The target was a MoaD/ThiS family protein from Methanothrix sp.

Target sequence: MRIRLRSFGSLRRYLGRDLMIEIDEGSLLRDVLLSLPEHERLLDGLKIRDDIYVLVNGRSVSDINTALNDGDEISIVPAIIGG

Starting nanobody, numbered sequentially along the chain: QVQLQESGGGLVMTGGSLRLSCAVSGRTFSVKAMAWFRQAPGKEREFVSGMSLSSGRTYSADSVKDRFTISRDKTKNTVYLQMNSLKPEDTAVYYCAAMKLVFPFEDLSARTANYWGQGTQVTVSS

Folding the sequences together gives this model.
Amino acid sequence: MRIRLRSFGSLRRYLGRDLMIEIDEGSLLRDVLLSLPEHERLLDGLKIRDDIYVLVNGRSVSDINTALNDGDEISIVPAIIGG
Amino acid sequence: QVQLQESGGGLVMTGGSLRLSCAVSGRTFSVKAMAWFRQAPGKEREFVSGMSLSSGRTYSADSVKDRFTISRDKTKNTVYLQMNSLKPEDTAVYYCAAMKLVFPFEDLSARTANYWGQGTQVTVSS
């Protein structure tokens, strides 16, 4: 199945604006996130970092065990924290 | 953890051939694609050729697609780059890269690689 990964703000320097990813049917959000280069930019262990929002099809998610479907869009967005 | 080790570089005359090898070890089940990149002095690291390990599909940059061929020996966990009709502009350090995700060829860049080898020098003399 094909998944679109979009990066916003400062995260665009990490992965660029857009990536298409081919993964096995039945894959979870964690399978994508944990397979990204330098995934510690997004995750603290198995938890999405507090300074990052992850959306699947425009809906915020906190559980990386969320199932993905063909054509899903994952957005990674930095949360602006002080400063 | 995946470890990559390149070998087979060296000095070769224009029009000559070399075969580079990339030995892959460690947690290899997580590797979904392999690619070769190269970096000439003063230039950015550029994509050369890649392979999806699940489909066996290969693709190469336009500058090398008629001269370079990527291949794999599953029994030895080794990926090769056969380089034919070498030109002085092919002189570079060649790097093996491994990816845990499969990307379309137009999206391949140094940012998509999870693991890198140490590189092997290829020098093509006139």
């Amino acid at each position: 199945m094909r998944i679109r990964l979009r990066s916003f703000g400062s995260l665009r320097r990490y992965l660029g604006r857009d990536l298409m990813i081919e993964i096995d049917e039945g894959s979870l959000l964690r399978d994508v996130l944990l397979s990204l280069p330098e995934h510690e930019r997004l995750l603290d262990g198995l938890k999405i970092r507090d300074d990052i929002y992850v959306l699947v099809n425009g809906r915020s998610v906190s559980d990386i065990n969320t199932a993905l479907n063909d054509g899903d869009e994952i957005s990674i967005v930095p949360a602006i924290i002080g400063g | 953890q995946v470890q990559l080790q390149e070998s087979g570089g060296g000095l070769v005359m224009t029009g000559g051939s070399l075969r580079l090898s990339c030995a892959v070890s460690g947690r290899t089940f997580s590797v979904k694609a392999m690619a070769w990149f190269r970096q000439a002095p003063g230039k950015e690291r550029e994509f050369v050729s890649g392979m999806s390990l699940s489909s066996g599909r290969t693709y190469s940059a336009d500058s090398v697609k008629d001269r370079f061929t990527i291949s794999r020996d599953k029994t030895k966990n080794t990926v090769y780059l056969q380089m034919n009709s070498l030109k002085p502009e092919d002189t570079a350090v060649y790097y093996c890269a491994a990816m845990k995700l499969v990307f379309p060829f137009e999206d391949l860049s140094a940012r998509t690689a999870n693991y890198w080898g140490q590189g092997t020098q290829v020098t093509v003399s006139s």

All structures and binding effects described here came from computation, not from experiment.

## Design 1: V31I

The V31I variant was compared with the starting nanobody, and its predicted binding was judged equivalent. Neither valine nor isoleucine at this CDR1 position made steady contact with the target, so the extra carbon apparently had nothing to rest against. V31 was kept.

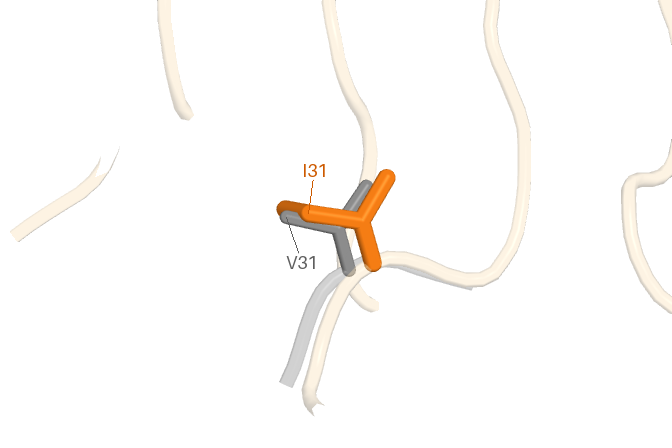
V31I, with no target residue near enough to draw; close-ups show the old side chain in gray, the new one in orange and target residues in blue. Throughout, dashed lines are the polar contacts of just the one model drawn; the discussion ignores those that don't recur across predictions.

## Design 2: F103Y + A113V

For F103Y + A113V, the model expected binding to rise. In CDR3, F103 had lain against the target's strand residues L19 and I21, while tyrosine here contacted only I21. Position 113 just grazed target P37, whether it held alanine or valine. These contacts did not explain the gain, and neither substitution could be credited alone. Both were carried forward, making this design the parent sequence against which the next was judged.

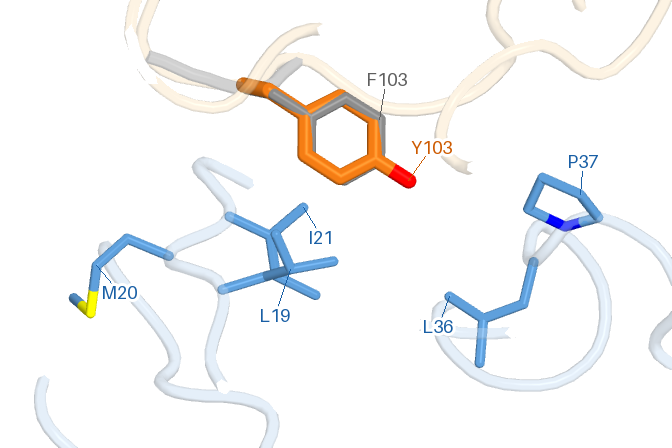
F103Y with target L19, M20, I21, L36 and P37.

## Design 3: S30G

S30G against the parent sequence was a tie in predicted binding. This CDR1 position had no lasting contact with the target as serine or glycine, so removing the hydroxyl seemed to cost nothing. S30 stayed.

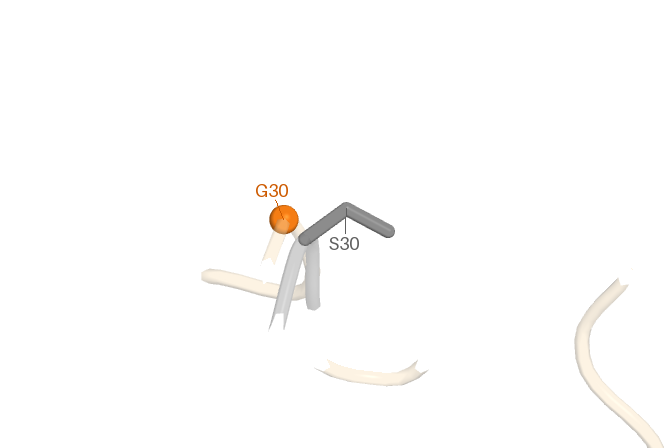
S30G, with no target residue close enough to draw.

## Design 4: L101S

The prediction for L101S was much poorer binding. The binder's L101, in CDR3, had nestled against target I21, S35 and L36, where a strand meets the end of a helix. With serine, no reliable bound arrangement emerged. A small polar side chain probably could not cover this largely hydrophobic site, and leucine was retained.

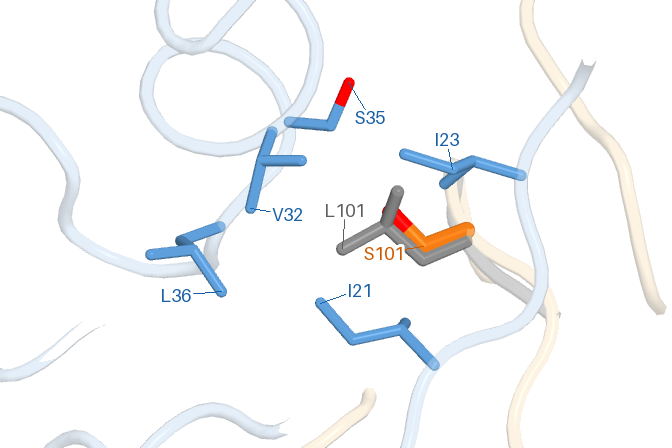
L101S laid onto the earlier design's pose, with target I21, I23, V32, S35 and L36.

## Design 5: K100T

When K100T was introduced into the parent sequence, predicted binding declined sharply. K100 in CDR3 had rested on target S35, and the threonine variant could not be placed on the target with confidence. Lysine's long, flexible stem may have provided reach that a short, branched side chain lacked, although that modest contact hardly explained so large a loss. K100 remained.

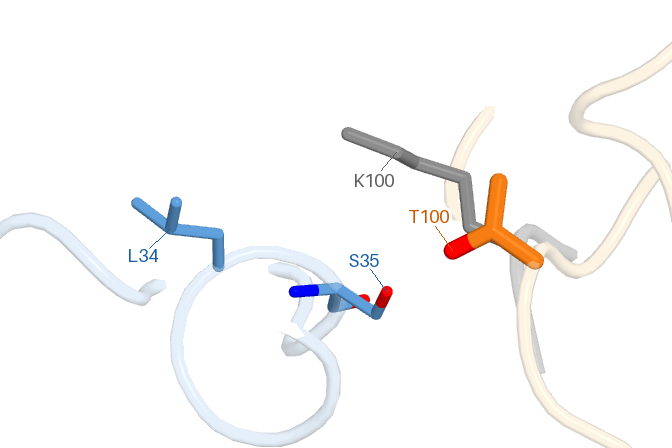
K100T with target L34 and S35.

## Design 6: L101M

L101M was predicted to bind more loosely than the parent sequence. Methionine kept leucine's contacts with target I21, S35 and L36 and also reached I23 and V32, so touching more of the target was not enough. Leucine's compact, branched shape may have fitted better, while methionine has more flexibility to give up on binding. The substitution was dropped.

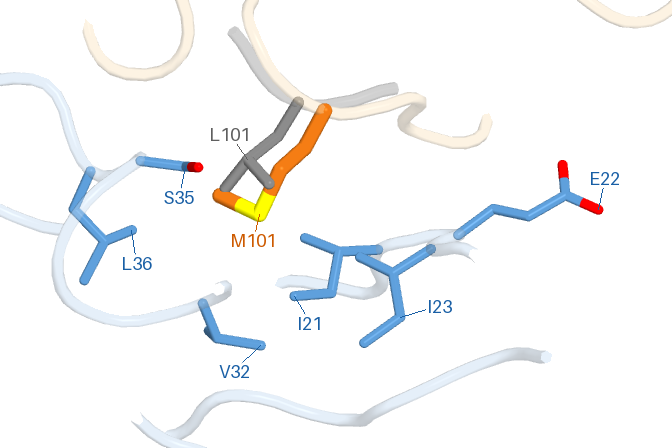
L101M with target I21, E22, I23, V32, S35 and L36.

## Design 7: Y103I

Set beside the parent sequence, Y103I was judged equivalent in predicted binding. Tyrosine had leaned on target I21, whereas isoleucine leaned on target L19, and the binder's D107 lost its own contact with L19. One hydrophobic contact seemed to stand in for another, suggesting that an aromatic ring was not essential here. Y103 was kept.

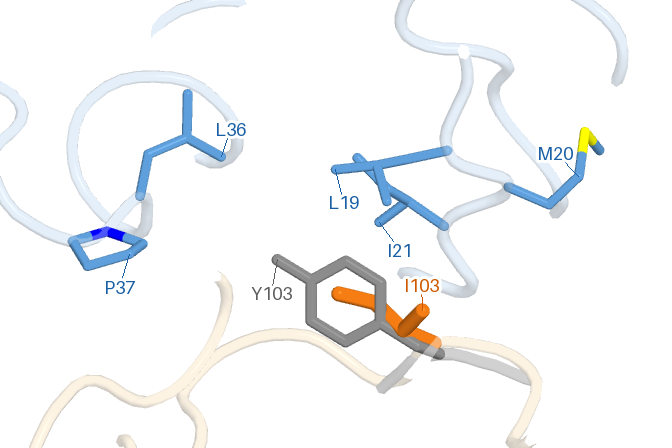
Y103I with target L19, M20, I21, L36 and P37.

## Design 8: N114D

For N114D, the model expected binding to fall steeply. N114 in CDR3 had formed a hydrogen bond to the backbone of target S35, and the aspartate variant gave no trustworthy complex. Asparagine's amide can donate a hydrogen bond to a backbone carbonyl, while aspartate, though similar in size, normally cannot. Placing a negative charge near the exposed carbonyls at a helix end may have added to the penalty. N114 stayed.

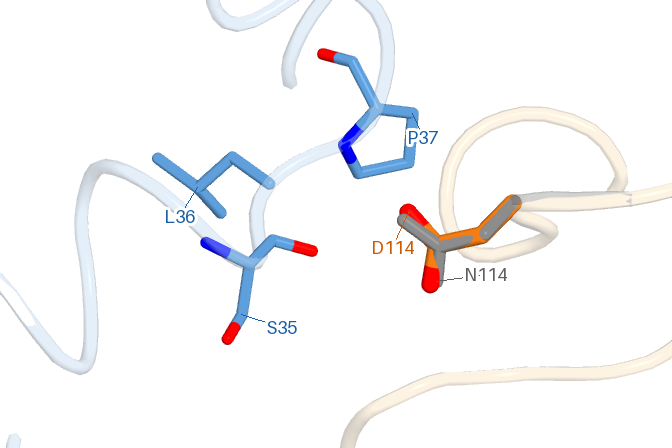
N114D laid onto the earlier design's pose, with target S35, L36 and P37.

## Design 9: S52V

Between S52V and the parent sequence, the predicted advantage went to the variant. Neither residue at this CDR2 position touched the target consistently, but the binder's R57 gained a salt bridge with target E22. The effect was therefore probably indirect, perhaps through valine adjusting how CDR2 sat. S52V joined the parent sequence.

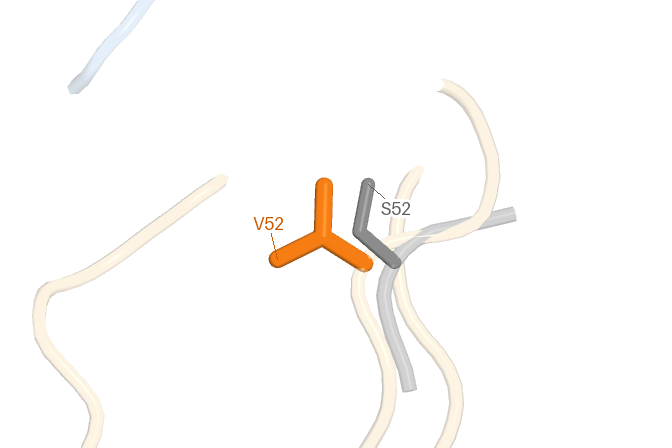
S52V, with no target residue close enough to draw.

## Design 10: Y103G + R111K

The verdict on Y103G + R111K was much poorer predicted binding. In the current parent sequence, Y103 covered target L19 and I21, and R111, also in CDR3, lay against Y14 in a target helix. The variant had no dependable pose. Glycine removed a hydrophobic side chain and may have loosened the loop, while lysine kept the charge but lacked arginine's flat guanidinium group. Either could have caused the loss, and neither was adopted.

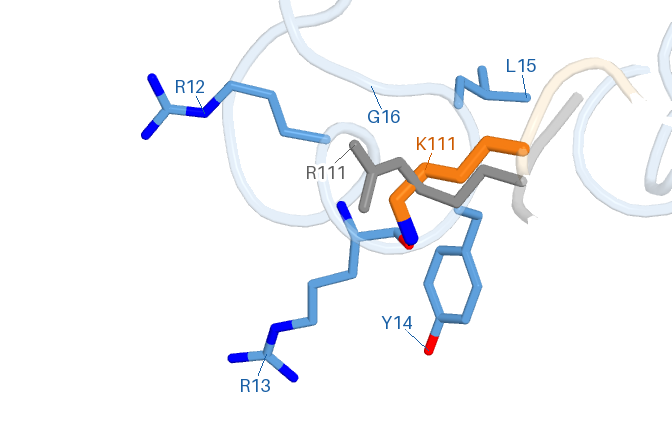
R111K with target R12, R13, Y14, L15 and G16.

## Design 11: L101F

With L101F in the parent sequence, modelled binding declined heavily. Leucine had fitted against target I21, S35 and L36, but phenylalanine yielded no convincing complex. Its rigid ring was probably too bulky or the wrong shape, so hydrophobicity alone did not appear to satisfy this site. L101 was retained.

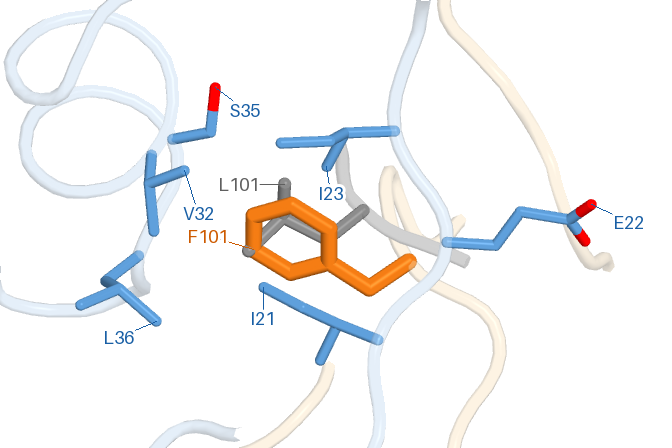
L101F with target I21, E22, I23, V32, S35 and L36.

## Design 12: P104D

P104D was predicted to bind far more tightly than the parent sequence. Proline at this CDR3 position had simply rested on target M20. Aspartate kept that contact, formed a salt bridge with target R2 and made a backbone-to-backbone hydrogen bond with M20. Proline has no backbone NH, so replacing it plausibly let the loop pair with the target strand while also bringing an acid to the arginine.

Elsewhere, the binder's L101 reached target V32, and its D107 regained a hydrogen bond to the M20 backbone seen in the starting design. The salt bridge between binder R57 and target E22 disappeared, so it was apparently dispensable. P104D became part of the parent sequence.

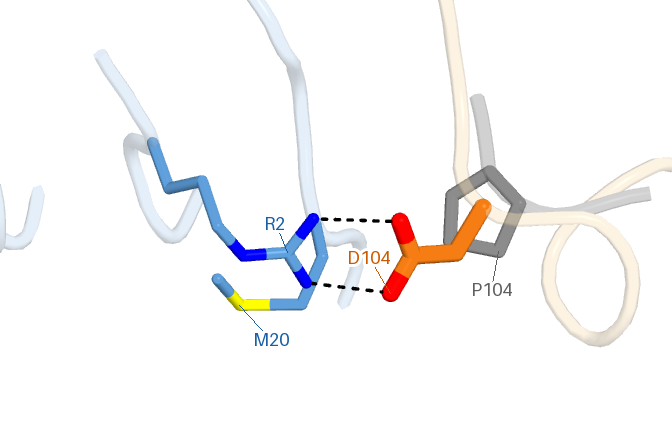
P104D with target R2 and M20.

## Design 13: R111K + N114D

The R111K + N114D variant was weighed against the parent sequence, and its predicted binding was judged far worse. R111 had stretched across target R13, Y14 and L15, and N114 had held the backbone of target S35. No credible pose was found for the variant. N114D had been very damaging by itself and could have accounted for this result, leaving the effect of R111K unresolved. Both were discarded.

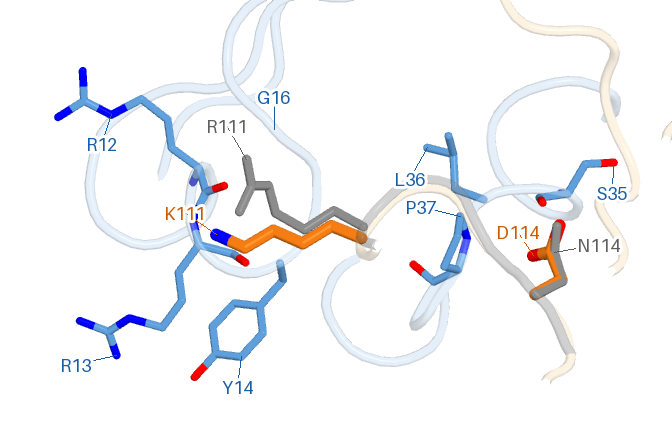
R111K + N114D laid onto the earlier design's pose, with target R12, R13, Y14, G16, S35, L36 and P37.

## Design 14: Y103F

For Y103F, the model expected binding to hold. Both rings sat against target L19 and I21, so the hydroxyl seemed to add little. This reversal hinted that A113V had contributed to the gain in design 2, although it was made in a different background and A113V was never tried alone. Y103 remained.

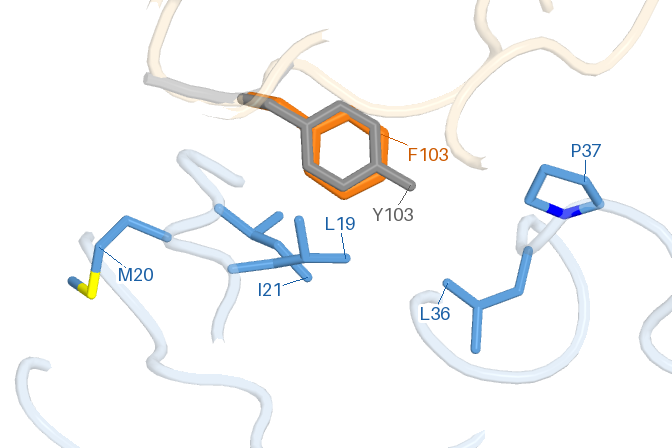
Y103F with target L19, M20, I21, L36 and P37.

## Design 15: L101Y

Between L101Y and the parent sequence, the predicted advantage lay heavily with the parent. Leucine had been in contact with target I21, V32, S35 and L36, while tyrosine left the binder without a well-defined position on the target. As with phenylalanine, the ring probably did not fit, and its hydroxyl may have been hard to accommodate among nonpolar side chains. L101 was kept.

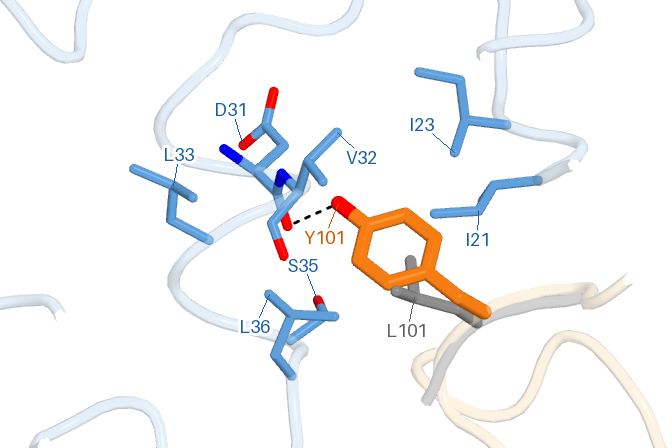
L101Y with target I21, I23, D31, V32, L33, S35 and L36.

## Design 16: V102A

The prediction for V102A was poorer binding. V102 in CDR3 had both touched target E22 and shared a backbone hydrogen bond with it. Alanine preserved the bond but lost the packing, and the binder's D107 lost its contacts with target L19 and the M20 backbone. Valine favors an extended backbone and may have steadied this stretch of the loop. V102 stayed.

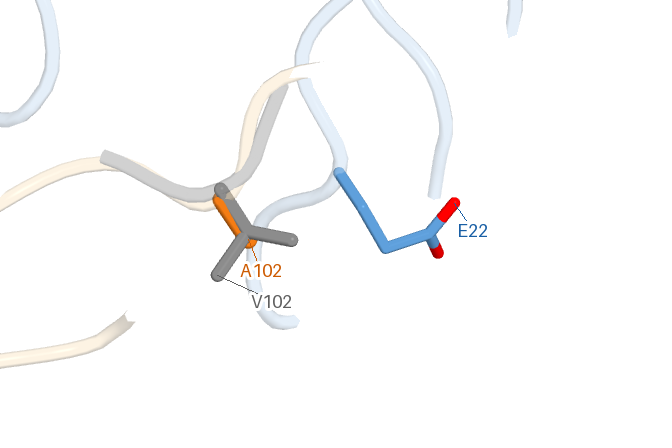
V102A with target E22.

## The resulting nanobody

The best design overall was design 12, carrying S52V + F103Y + P104D + A113V. It was predicted to bind far better than the starting nanobody, with a confidently modelled interface.

Final sequence: QVQLQESGGGLVMTGGSLRLSCAVSGRTFSVKAMAWFRQAPGKEREFVSGMVLSSGRTYSADSVKDRFTISRDKTKNTVYLQMNSLKPEDTAVYYCAAMKLVYDFEDLSARTVNYWGQGTQVTVSS

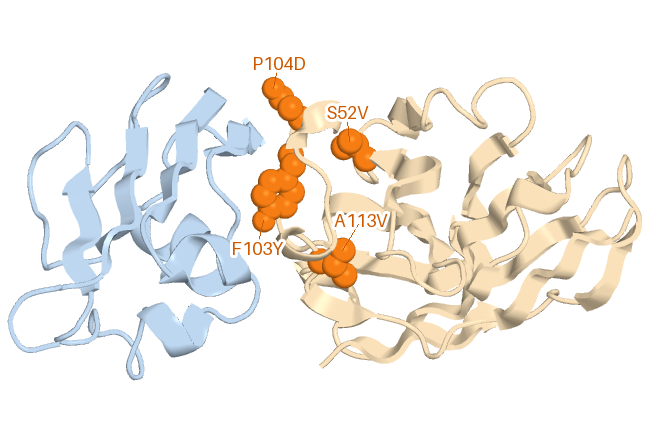
The whole final complex, with the target in pale blue, the binder in pale orange and side chains that differ from the start as orange spheres.

## What the target wanted

The predictions favored a CDR3 that ran along the target's strand from L19 to E22 and also gripped the helix end around S35. On the strand side, they favored valine over alanine at binder position 102 and aspartate over proline at 104, where it could pair with target R2 and the M20 backbone. Position 103 accepted tyrosine, phenylalanine or isoleucine, suggesting that it mainly needed hydrophobic bulk. The binder's D107 and R111 completed the interface, though neither was varied alone.

Toward the helix, the predictions favored leucine at binder position 101, the long lysine at 100 and asparagine, a hydrogen-bond donor, at 114. Valines at 52 and 113 were worth keeping despite little or no direct contact, while the CDR1 substitutions made no evident difference. The predictions argued against serine, methionine or an aromatic ring at 101, threonine at 100, aspartate at 114, and the combination of glycine at 103 with lysine at 111.